This site on bacterial archease asks an antibody to cover exposed aromatic and aliphatic side chains while also satisfying the charged groups among them. These lie on a helical stretch, adjoining strands and nearby loops, and burying a charge without a partner is costly. All structures and binding outcomes described here come from computation, and none has been measured.

Target sequence: MERYRLFDHTADVGMELFGKSKQELFSNAAAALTDIIFGGPGKDGGVIYRFEVKSSDIEMLLVEYLSELSYIMQVKRLVPARFTIEFTGENHLACNVSGEKFDPSVHGYQTEVKTVTYHKLIVERNSDGSYYARVILDV

Starting antibody Fv: VH: EVQLQQSGGELAKPGASVKMSCKSSGYTFTSYEMHWAKQAAGAGLEWIGYILPGGSSTAYNAAFKGKATLAADKSSSTAYMAAAALTSEDSAVYYCAREDLYGLEYWGQGTTLTVSS VL: DVLMTQAPLTLPVSLGDQASISCRSSQALLYGNSNSYVEWYLQKPGQSPALLIYKTSKRASGVPDRFSGSGSGTDFTLKISRVEAEDLGVYYCFQDLQPIQTFGGGTKLEIK

Backbone model:
């Protein structure tokens, strides 16, 4: 099953996201963001960061989740290898991110993500119970 | 529990060099950045730089390039800061601090360097 | 380099007063949907610095709710709603958004 699809949107980058469940959708969203910023995952170097987000609805939750991951990747300089996501209530999740710290001798930033936008943001549940989302990133 | 234990105070003459240590425990030493800061008497905190012990990465405040050298010994889980060509302006308390998601959450107790006139 | 300018340099208070400390950056500290990632540290007399606030407004573990942070862009504020004796010391703002991390010059909170 296709996990995500990247596309250009004027000067920005878009993500179409697919998952059989909310957990898979959010895991695939994290992988897509990692691909955009770093060109692929890092190694599991024993760095583990944990955060929680909660929001009013699933669209806002997705944006806040991705915004926190963007901060972890670009400000705290983590190259993620693995994500562990637990939904702990209505529109409430906890995420453990494991990976390695950025090392310019090994890694590079492929794309700087400035903002996870609300532009054309949607999360839909399909008739077969699977999920689709679209997110536009300001780069 | 994460602990950072810094070496004892140093008394040095102008022109000498010093090497101070920061021994860590309670976490995987090679996985997190170790930051260093200087605090001269009556002055504020000044960021020196960091080292990532598991890799080859260092970064320095431009004011400390050529003055400070950061190093790490993986086998002893110990970070080091060396300072050369000491002057009275180098007299300060020097701190190590480990980075975490939320900032510099874990600090050593500081090492006092006194450079005699 | 981003210059972090704190005001006031010394803040005399009586216990129970509200205190307000400002920090201004020489460049906008804008990132993502959260506009700013400023940290605040307290150094009590004879102690190492300790993290109080991260991401501009979030309290570190164990920090009392009388501490609050706010701000965006270039202007940031730490507030203490009711100063207690244990709050005395020097407060530093800190940015790590730009490549070279920088501390503010410090604000000493002291008794009148």
């Amino acid at each position: 099953m296709e996990r995500y699809r990247l596309f250009d949107h004027t000067a920005d980058v878009g993500m179409e996201l697919f998952g059989k469940s909310k957990q898979e959708l959010f895991s695939n969203a994290a992988a897509a963001l990692t691909d955009i910023i770093f060109g692929g995952p890092g190694k599991d170097g024993g760095v583990i960061y944990r955060f929680e987000v909660k929001s009013s609805d699933i669209e806002m939750l997705l944006v806040e989740y991705l915004s926190e991951l963007s901060y972890i990747m670009q400000v705290k300089r983590l190259v993620p290898a693995r994500f562990t996501i637990e939904f702990t209530g209505e529109n409430h999740l906890a995420c453990n991110v494991s990976g390695e710290k950025f090392d310019p001798s090994v890694h590079g930033y492929q794309t700087e993500v400035k903002t996870v936008t609300y532009h054309k943001l949607i999360v839909e549940r399909n008739s077969d119970g699977s999920y689709y989302a679209r997110v536009i990133l300001d780069v | 529990e994460v602990q950072l234990q810094q070496s004892g105070g140093e008394l040095a003459k102008p022109g000498a060099s010093v090497k101070m240590s920061c021994k860590s425990s309670g976490y995987t030493f090679t996985s997190y950045e170790m930051h260093w800061a200087k605090q001269a008497a009556g002055a504020g905190l000044e960021w020196i730089g960091y080292i990532l012990p598991g890799g080859s990465s260092t970064a320095y405040n431009a004011a400390f390039k050529g003055k400070a050298t950061l190093a790490a010994d993986k086998s002893s889980s110990t970070a080091y800061m060396a300072a050369a060509a000491l002057t009275s302006e180098d007299s300060a308390v020097y701190y190590c601090a480990r980075e975490d998601l939320y900032g510099l959450e874990y600090w050593g107790q500081g090492t006092t360097l006194t450079v005699s006139s | 380099d981003v210059l972090m300018t704190q005001a006031p340099l010394t803040l005399p208070v009586s216990l129970g007063d509200q205190a307000s400390i400002s920090c201004r950056s020489s460049q906008a500290l804008l990132y993502g949907n959260s506009n700013s990632y400023v940290e605040w540290y307290l150094q009590k007399p004879g102690q190492s610095p300790a993290l109080l606030i991260y991401k501009t407004s979030k309290r570190a573990s164990g920090v009392p709710d009388r501490f609050s942070g706010s701000g965006s862009g270039t202007d940031f504020t730490l507030k203490i709603s009711r100063v207690e004796a244990e709050d005395l010391g020097v407060y530093y703002c800190f940015q790590d958004l730009q490549p070279i991390q920088t501390f503010g010059g410090g604000t000493k909170l002291e008794i009148k």

Antibody residues carry H: or L: for the heavy or light chain, and target residues have no prefix. Numbering is sequential along each chain. Each variant is compared with the parent, the best design up to that point.

## Variant 1: H:L101W

H:L101W in CDR-H3 leaves predicted affinity essentially unchanged. The leucine lies against Y49, Y71, I72 and K76, with a backbone hydrogen bond to K76, whereas the tryptophan meets R50 instead. Hydrogen bonds gained elsewhere, including H:Y50 to K101, may offset the loss. The leucine stays.

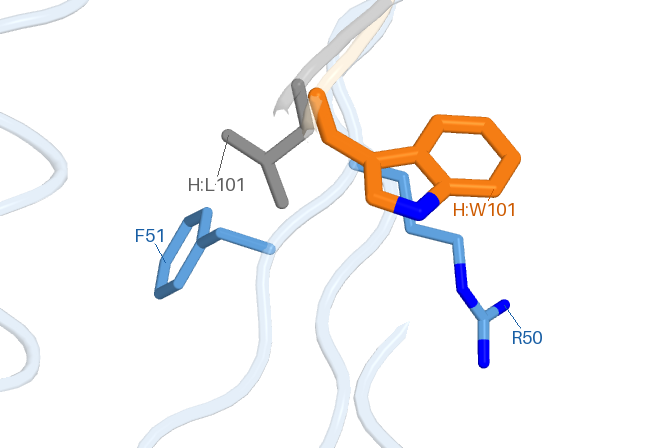
H:L101W near R50 and F51, with the old binder overlaid on the new pose, the old side chain gray, the new one orange and target residues blue. Each close-up shows one of several predicted models, with close polar atoms joined by dashes; a bond that most other predictions lack is treated as absent in the text.

## Variant 2: L:Y37W

With L:Y37W in CDR-L1, the design comes out behind in the prediction. The tyrosine rests on Y71, but the larger indole contacts V75 and the antibody shifts. H:E99 gains contacts, while L:L97 leaves V75 and the hydrogen bonds from H:L101 to K76 and L:N33 to V116 disappear. The extra bulk seems poorly accommodated, and the parent stands.

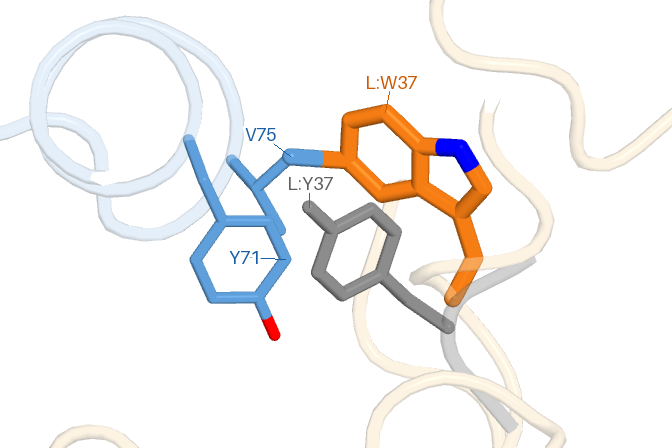
L:Y37W beside Y71 and V75.

## Variant 3: L:Y31F

Predicted affinity rises with L:Y31F, also in CDR-L1. Removing the hydroxyl gives up hydrogen bonds to S70 and Q74, yet the ring still covers S70, Y71 and V75 and now lies against Q74. H:E33 also gains a hydrogen bond to Y49. The hydroxyl's bonds may not have repaid the cost of stripping away its water. This variant becomes the parent.

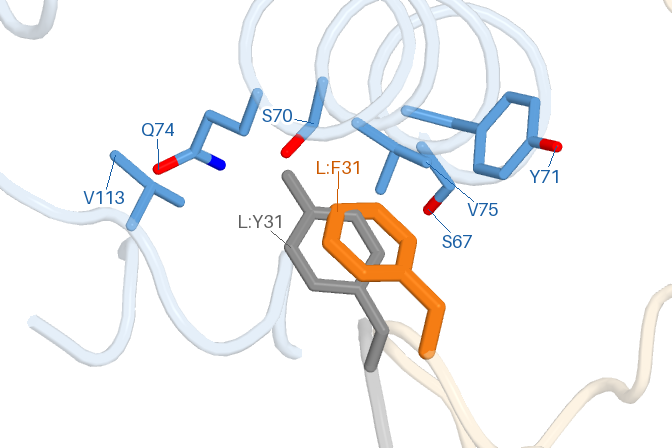
L:Y31F among S67, S70, Y71, Q74, V75 and V113.

## Variant 4: H:Y32S

The CDR-H1 mutation H:Y32S is inferior by the score. The tyrosine only grazes I48, and serine makes no lasting contact. The antibody shifts, and neighboring H:S31 loses its hold on G46 and I48, although salt bridges form to K76, R77 and K101. The ring may help position the loop despite touching little itself, and it is retained.

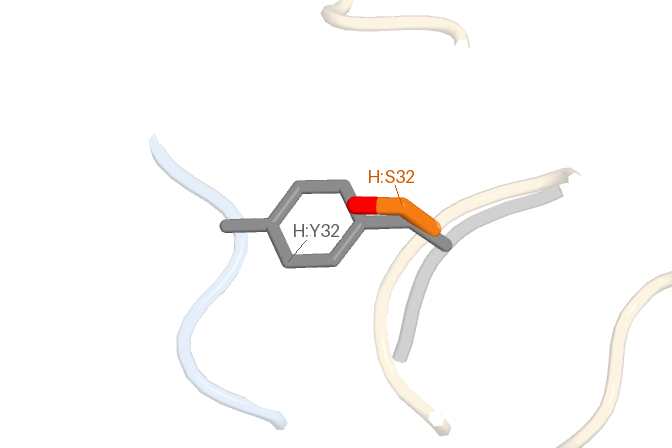
H:Y32S, with the old binder overlaid on the new pose and no target residue near enough to draw.

## Variant 5: L:F31M

Predicted affinity falls sharply with L:F31M, which is discarded. The phenylalanine covers S70, Y71, Q74 and V75. In a shifted pose, methionine keeps only Q74 of these and meets F38, R77, F102 and Y109, while H:L52 leaves K101 and H:L101 leaves K76. Hydrophobicity alone appears insufficient here, and a flat, rigid ring probably fixes the loop against the helix.

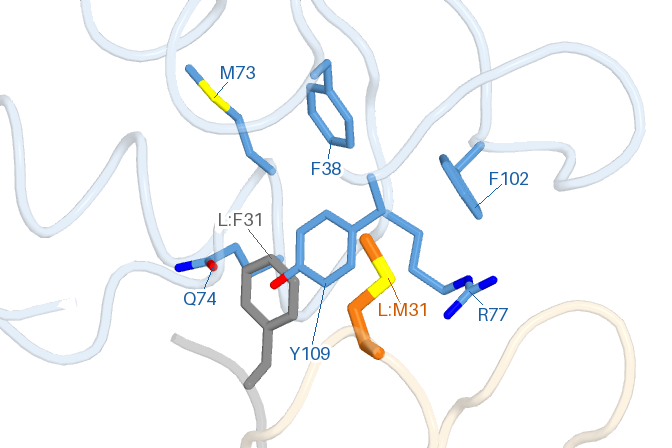
L:F31M near F38, M73, Q74, R77, F102 and Y109, with the old binder overlaid on the new pose.

## Variant 6: L:D96W

L:D96W in CDR-L3 comes out behind in the prediction. It trades a salt bridge with K76 for nonpolar contact with Y71, V75 and K76. Elsewhere H:E99 replaces H:E33 as the hydrogen-bond partner of Y49, H:L52 leaves K101 and H:Y102 leaves F51. The added surface apparently cannot make up for the lost charge pair and displaced contacts, so the aspartate remains.

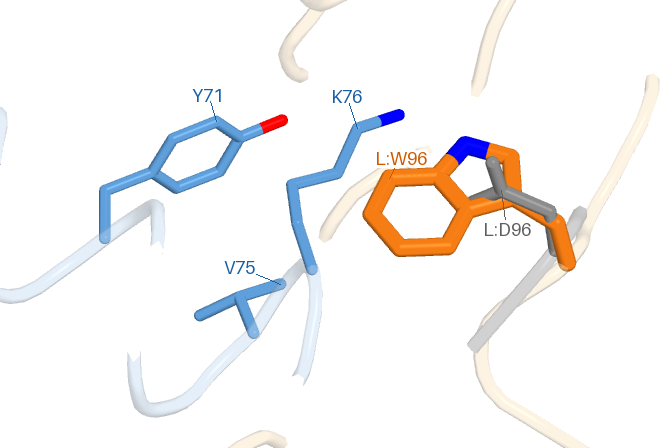
L:D96W beside Y71, V75 and K76, with the old binder overlaid on the new pose.

## Variant 7: L:Y37W

L:Y37W, now on the parent carrying L:Y31F, is again inferior by the score and is set aside. Here the tyrosine both touches Y71 and hydrogen-bonds to E68, and tryptophan preserves only the Y71 contact. H:E33 loses its bond to Y49 as H:Y50 gains one to K101. Together, the results at this position suggest that tyrosine's size and hydroxyl placement suit the helix better.

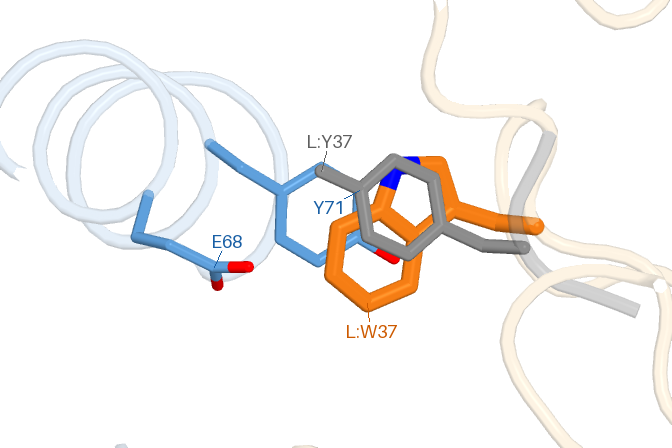
L:Y37W beside E68 and Y71.

## Variant 8: H:E33D

H:E33D in CDR-H1 comes out ahead in the prediction and is carried forward. The glutamate pairs with K101 and hydrogen-bonds to Y49. Aspartate gives up Y49 but bridges both R77 and K101, so the shorter side chain seems to place its charge better. The loop also resettles: H:S31 leaves I48 and moves its hydrogen bond from the G46 backbone to that of G45, while H:Y32 gains contact with V47.

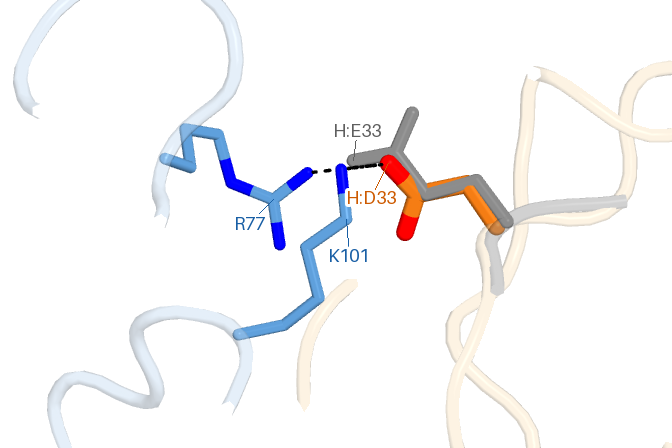
H:E33D with R77 and K101, the old binder overlaid on the new pose.

## Variant 9: H:Y50Q

Predicted affinity falls when H:Y50Q is made in CDR-H2. The tyrosine lies against R77 and hydrogen-bonds to it, whereas glutamine finds no persistent partner, and the CDR-H1 contacts rearrange. Aromatic rings make good surfaces for arginine, which a flexible amide probably cannot replace. The parent is kept.

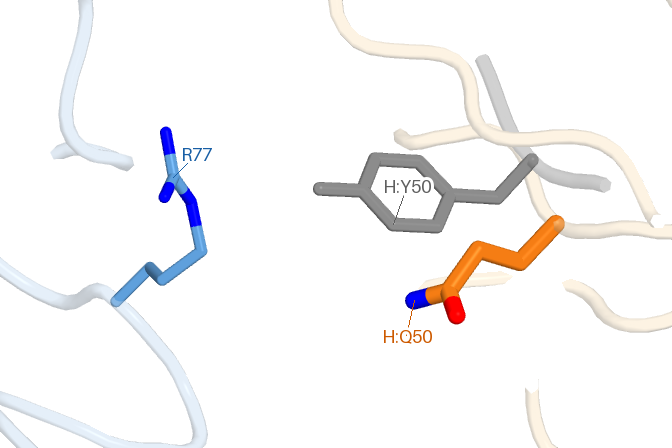
H:Y50Q near R77.

## Variant 10: H:S57D

H:S57D, also in CDR-H2, is inferior by the score and is not adopted. The serine merely brushes R77 and F102, while aspartate forms salt bridges with R77 and K101. However, H:S31 loses contact with G46, and H:Y32 loses its hydrogen bond to the I48 backbone. Since H:D33 already pairs with these basic residues, another carboxylate may add little while disturbing CDR-H1.

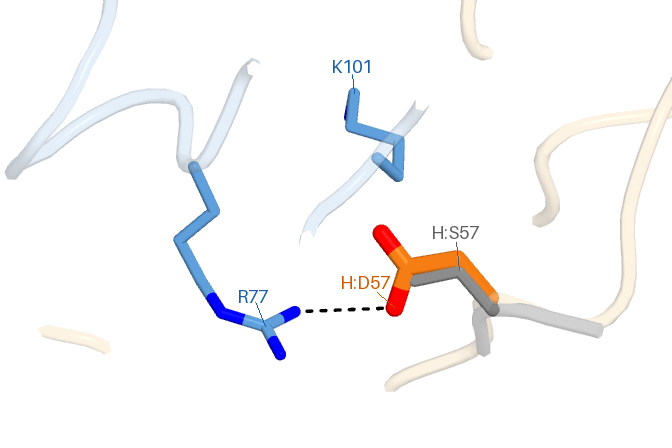
H:S57D with R77 and K101, the old binder overlaid on the new pose.

## Variant 11: H:S31N

The CDR-H1 mutation H:S31N is superior by the score and gives the new parent. Asparagine keeps the serine's hydrogen bond to the G45 backbone and rests on V47 instead of G46. In CDR-H3, H:E99 gains contact with Y49 and H:D100 a backbone hydrogen bond to K76, while the links from H:S56 to D103 and L:D96 to K76 lapse. The longer polar side chain may seat the heavy chain better along the strand.

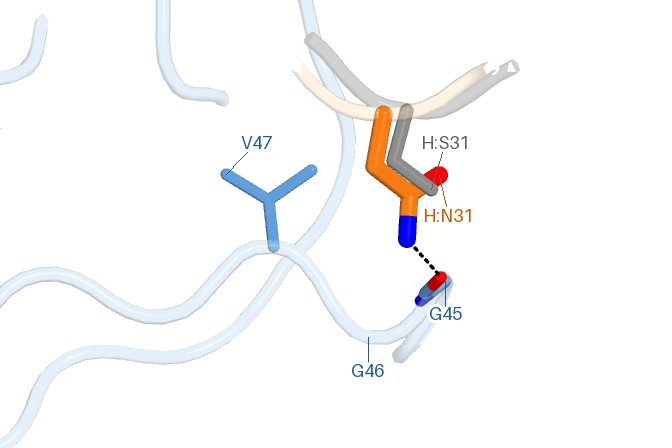
H:S31N beside G45, G46 and V47.

## Variant 12: H:Y32W

H:Y32W comes out far behind in the prediction and is dropped. In this parent, the tyrosine touches V47 and Y49 and hydrogen-bonds to the I48 backbone. Tryptophan retains only V47, and H:E99 also loses Y49, although L:D96 regains K76. With both a smaller and a larger replacement faring worse, tyrosine appears closely fitted to this edge of the site.

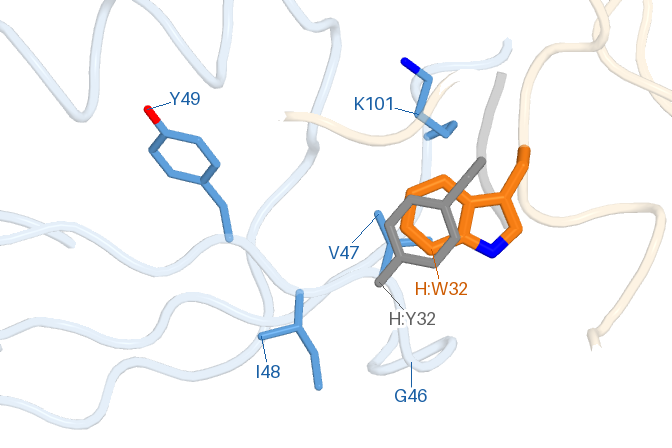
H:Y32W among G46, V47, I48, Y49 and K101.

## Variant 13: H:Y50E

H:Y50E makes predicted affinity fall, so the parent is unchanged. Glutamate could in principle pair with R77, but it makes no stable target contact, forfeiting the tyrosine's ring contact and hydrogen bond. H:E99 also leaves Y49, and H:L101 and L:D96 replace H:D100 at K76. Complementary charge seems a poor substitute for the ring.

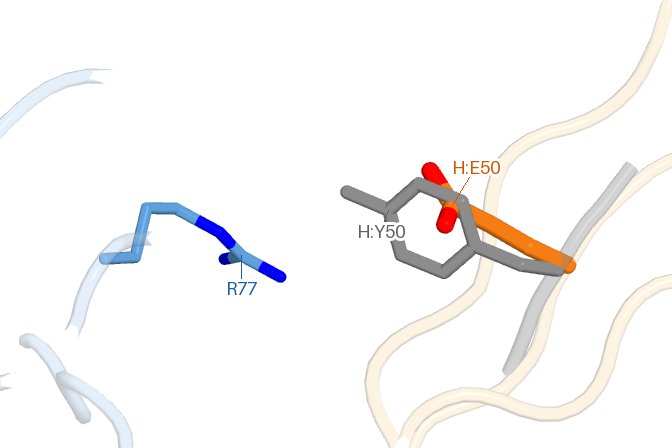
H:Y50E near R77.

## Variant 14: H:Y50F

H:Y50F comes out level in the prediction, and the parent keeps its tyrosine. Phenylalanine loses the hydrogen bond to R77 but still lies against it. Set beside glutamine and glutamate, this suggests that the ring supplies most of the benefit.

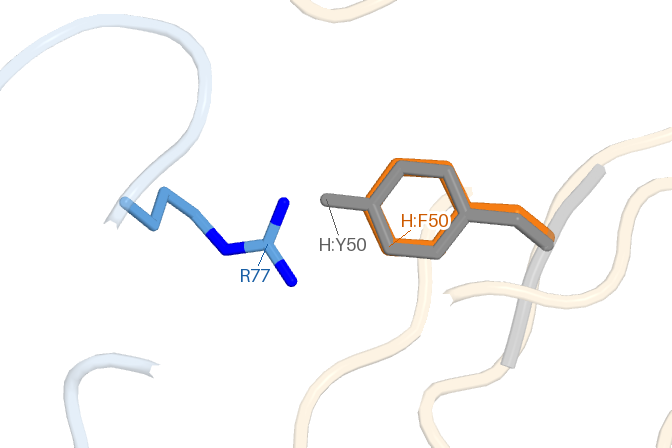
H:Y50F beside R77.

## Overall design and site preferences

The best design combines L:Y31F, H:E33D and H:S31N. It comes out far ahead of the starting antibody in the prediction, with a confidently modelled interface.

Final sequence: VH: EVQLQQSGGELAKPGASVKMSCKSSGYTFTNYDMHWAKQAAGAGLEWIGYILPGGSSTAYNAAFKGKATLAADKSSSTAYMAAAALTSEDSAVYYCAREDLYGLEYWGQGTTLTVSS VL: DVLMTQAPLTLPVSLGDQASISCRSSQALLFGNSNSYVEWYLQKPGQSPALLIYKTSKRASGVPDRFSGSGSGTDFTLKISRVEAEDLGVYYCFQDLQPIQTFGGGTKLEIK

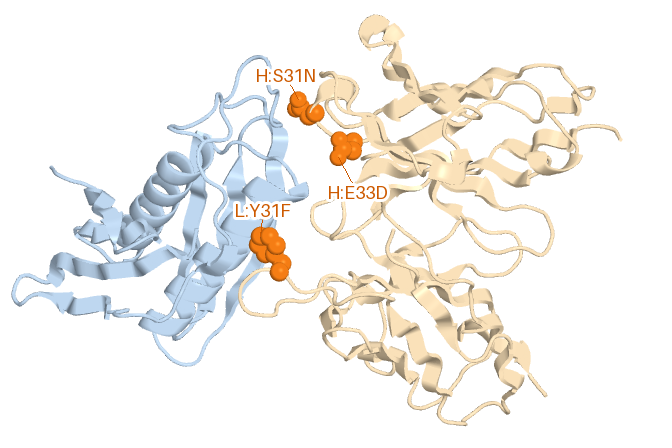
The final complex, with the target pale blue, the binder pale orange and side chains that differ from the start as orange spheres.

On the helix, the predictions favor phenylalanine at L:31 over S70, Y71 and V75, and tyrosine at L:37 against Y71 and E68. H:L101, H:Y102 and L:L97 complete the cover around Y71, with polar support from L:K55 at E68 and L:N33 at S67 and V116. Along the segment from G45 to Y49, they favor asparagine at H:31 and tyrosine at H:32, which combine backbone recognition with side-chain contact. At the basic patch, they favor a short carboxylate at H:33 for R77 and K101 and an aromatic ring at H:50 for R77, with H:E99 pairing with K76 and K101.

The predictions disfavor tryptophan at L:37, L:96 and H:32, nonaromatic replacements at L:31, H:32 and H:50, and an added acid at H:57. New salt bridges or extra bulk are not expected to help when they displace contacts that already fit.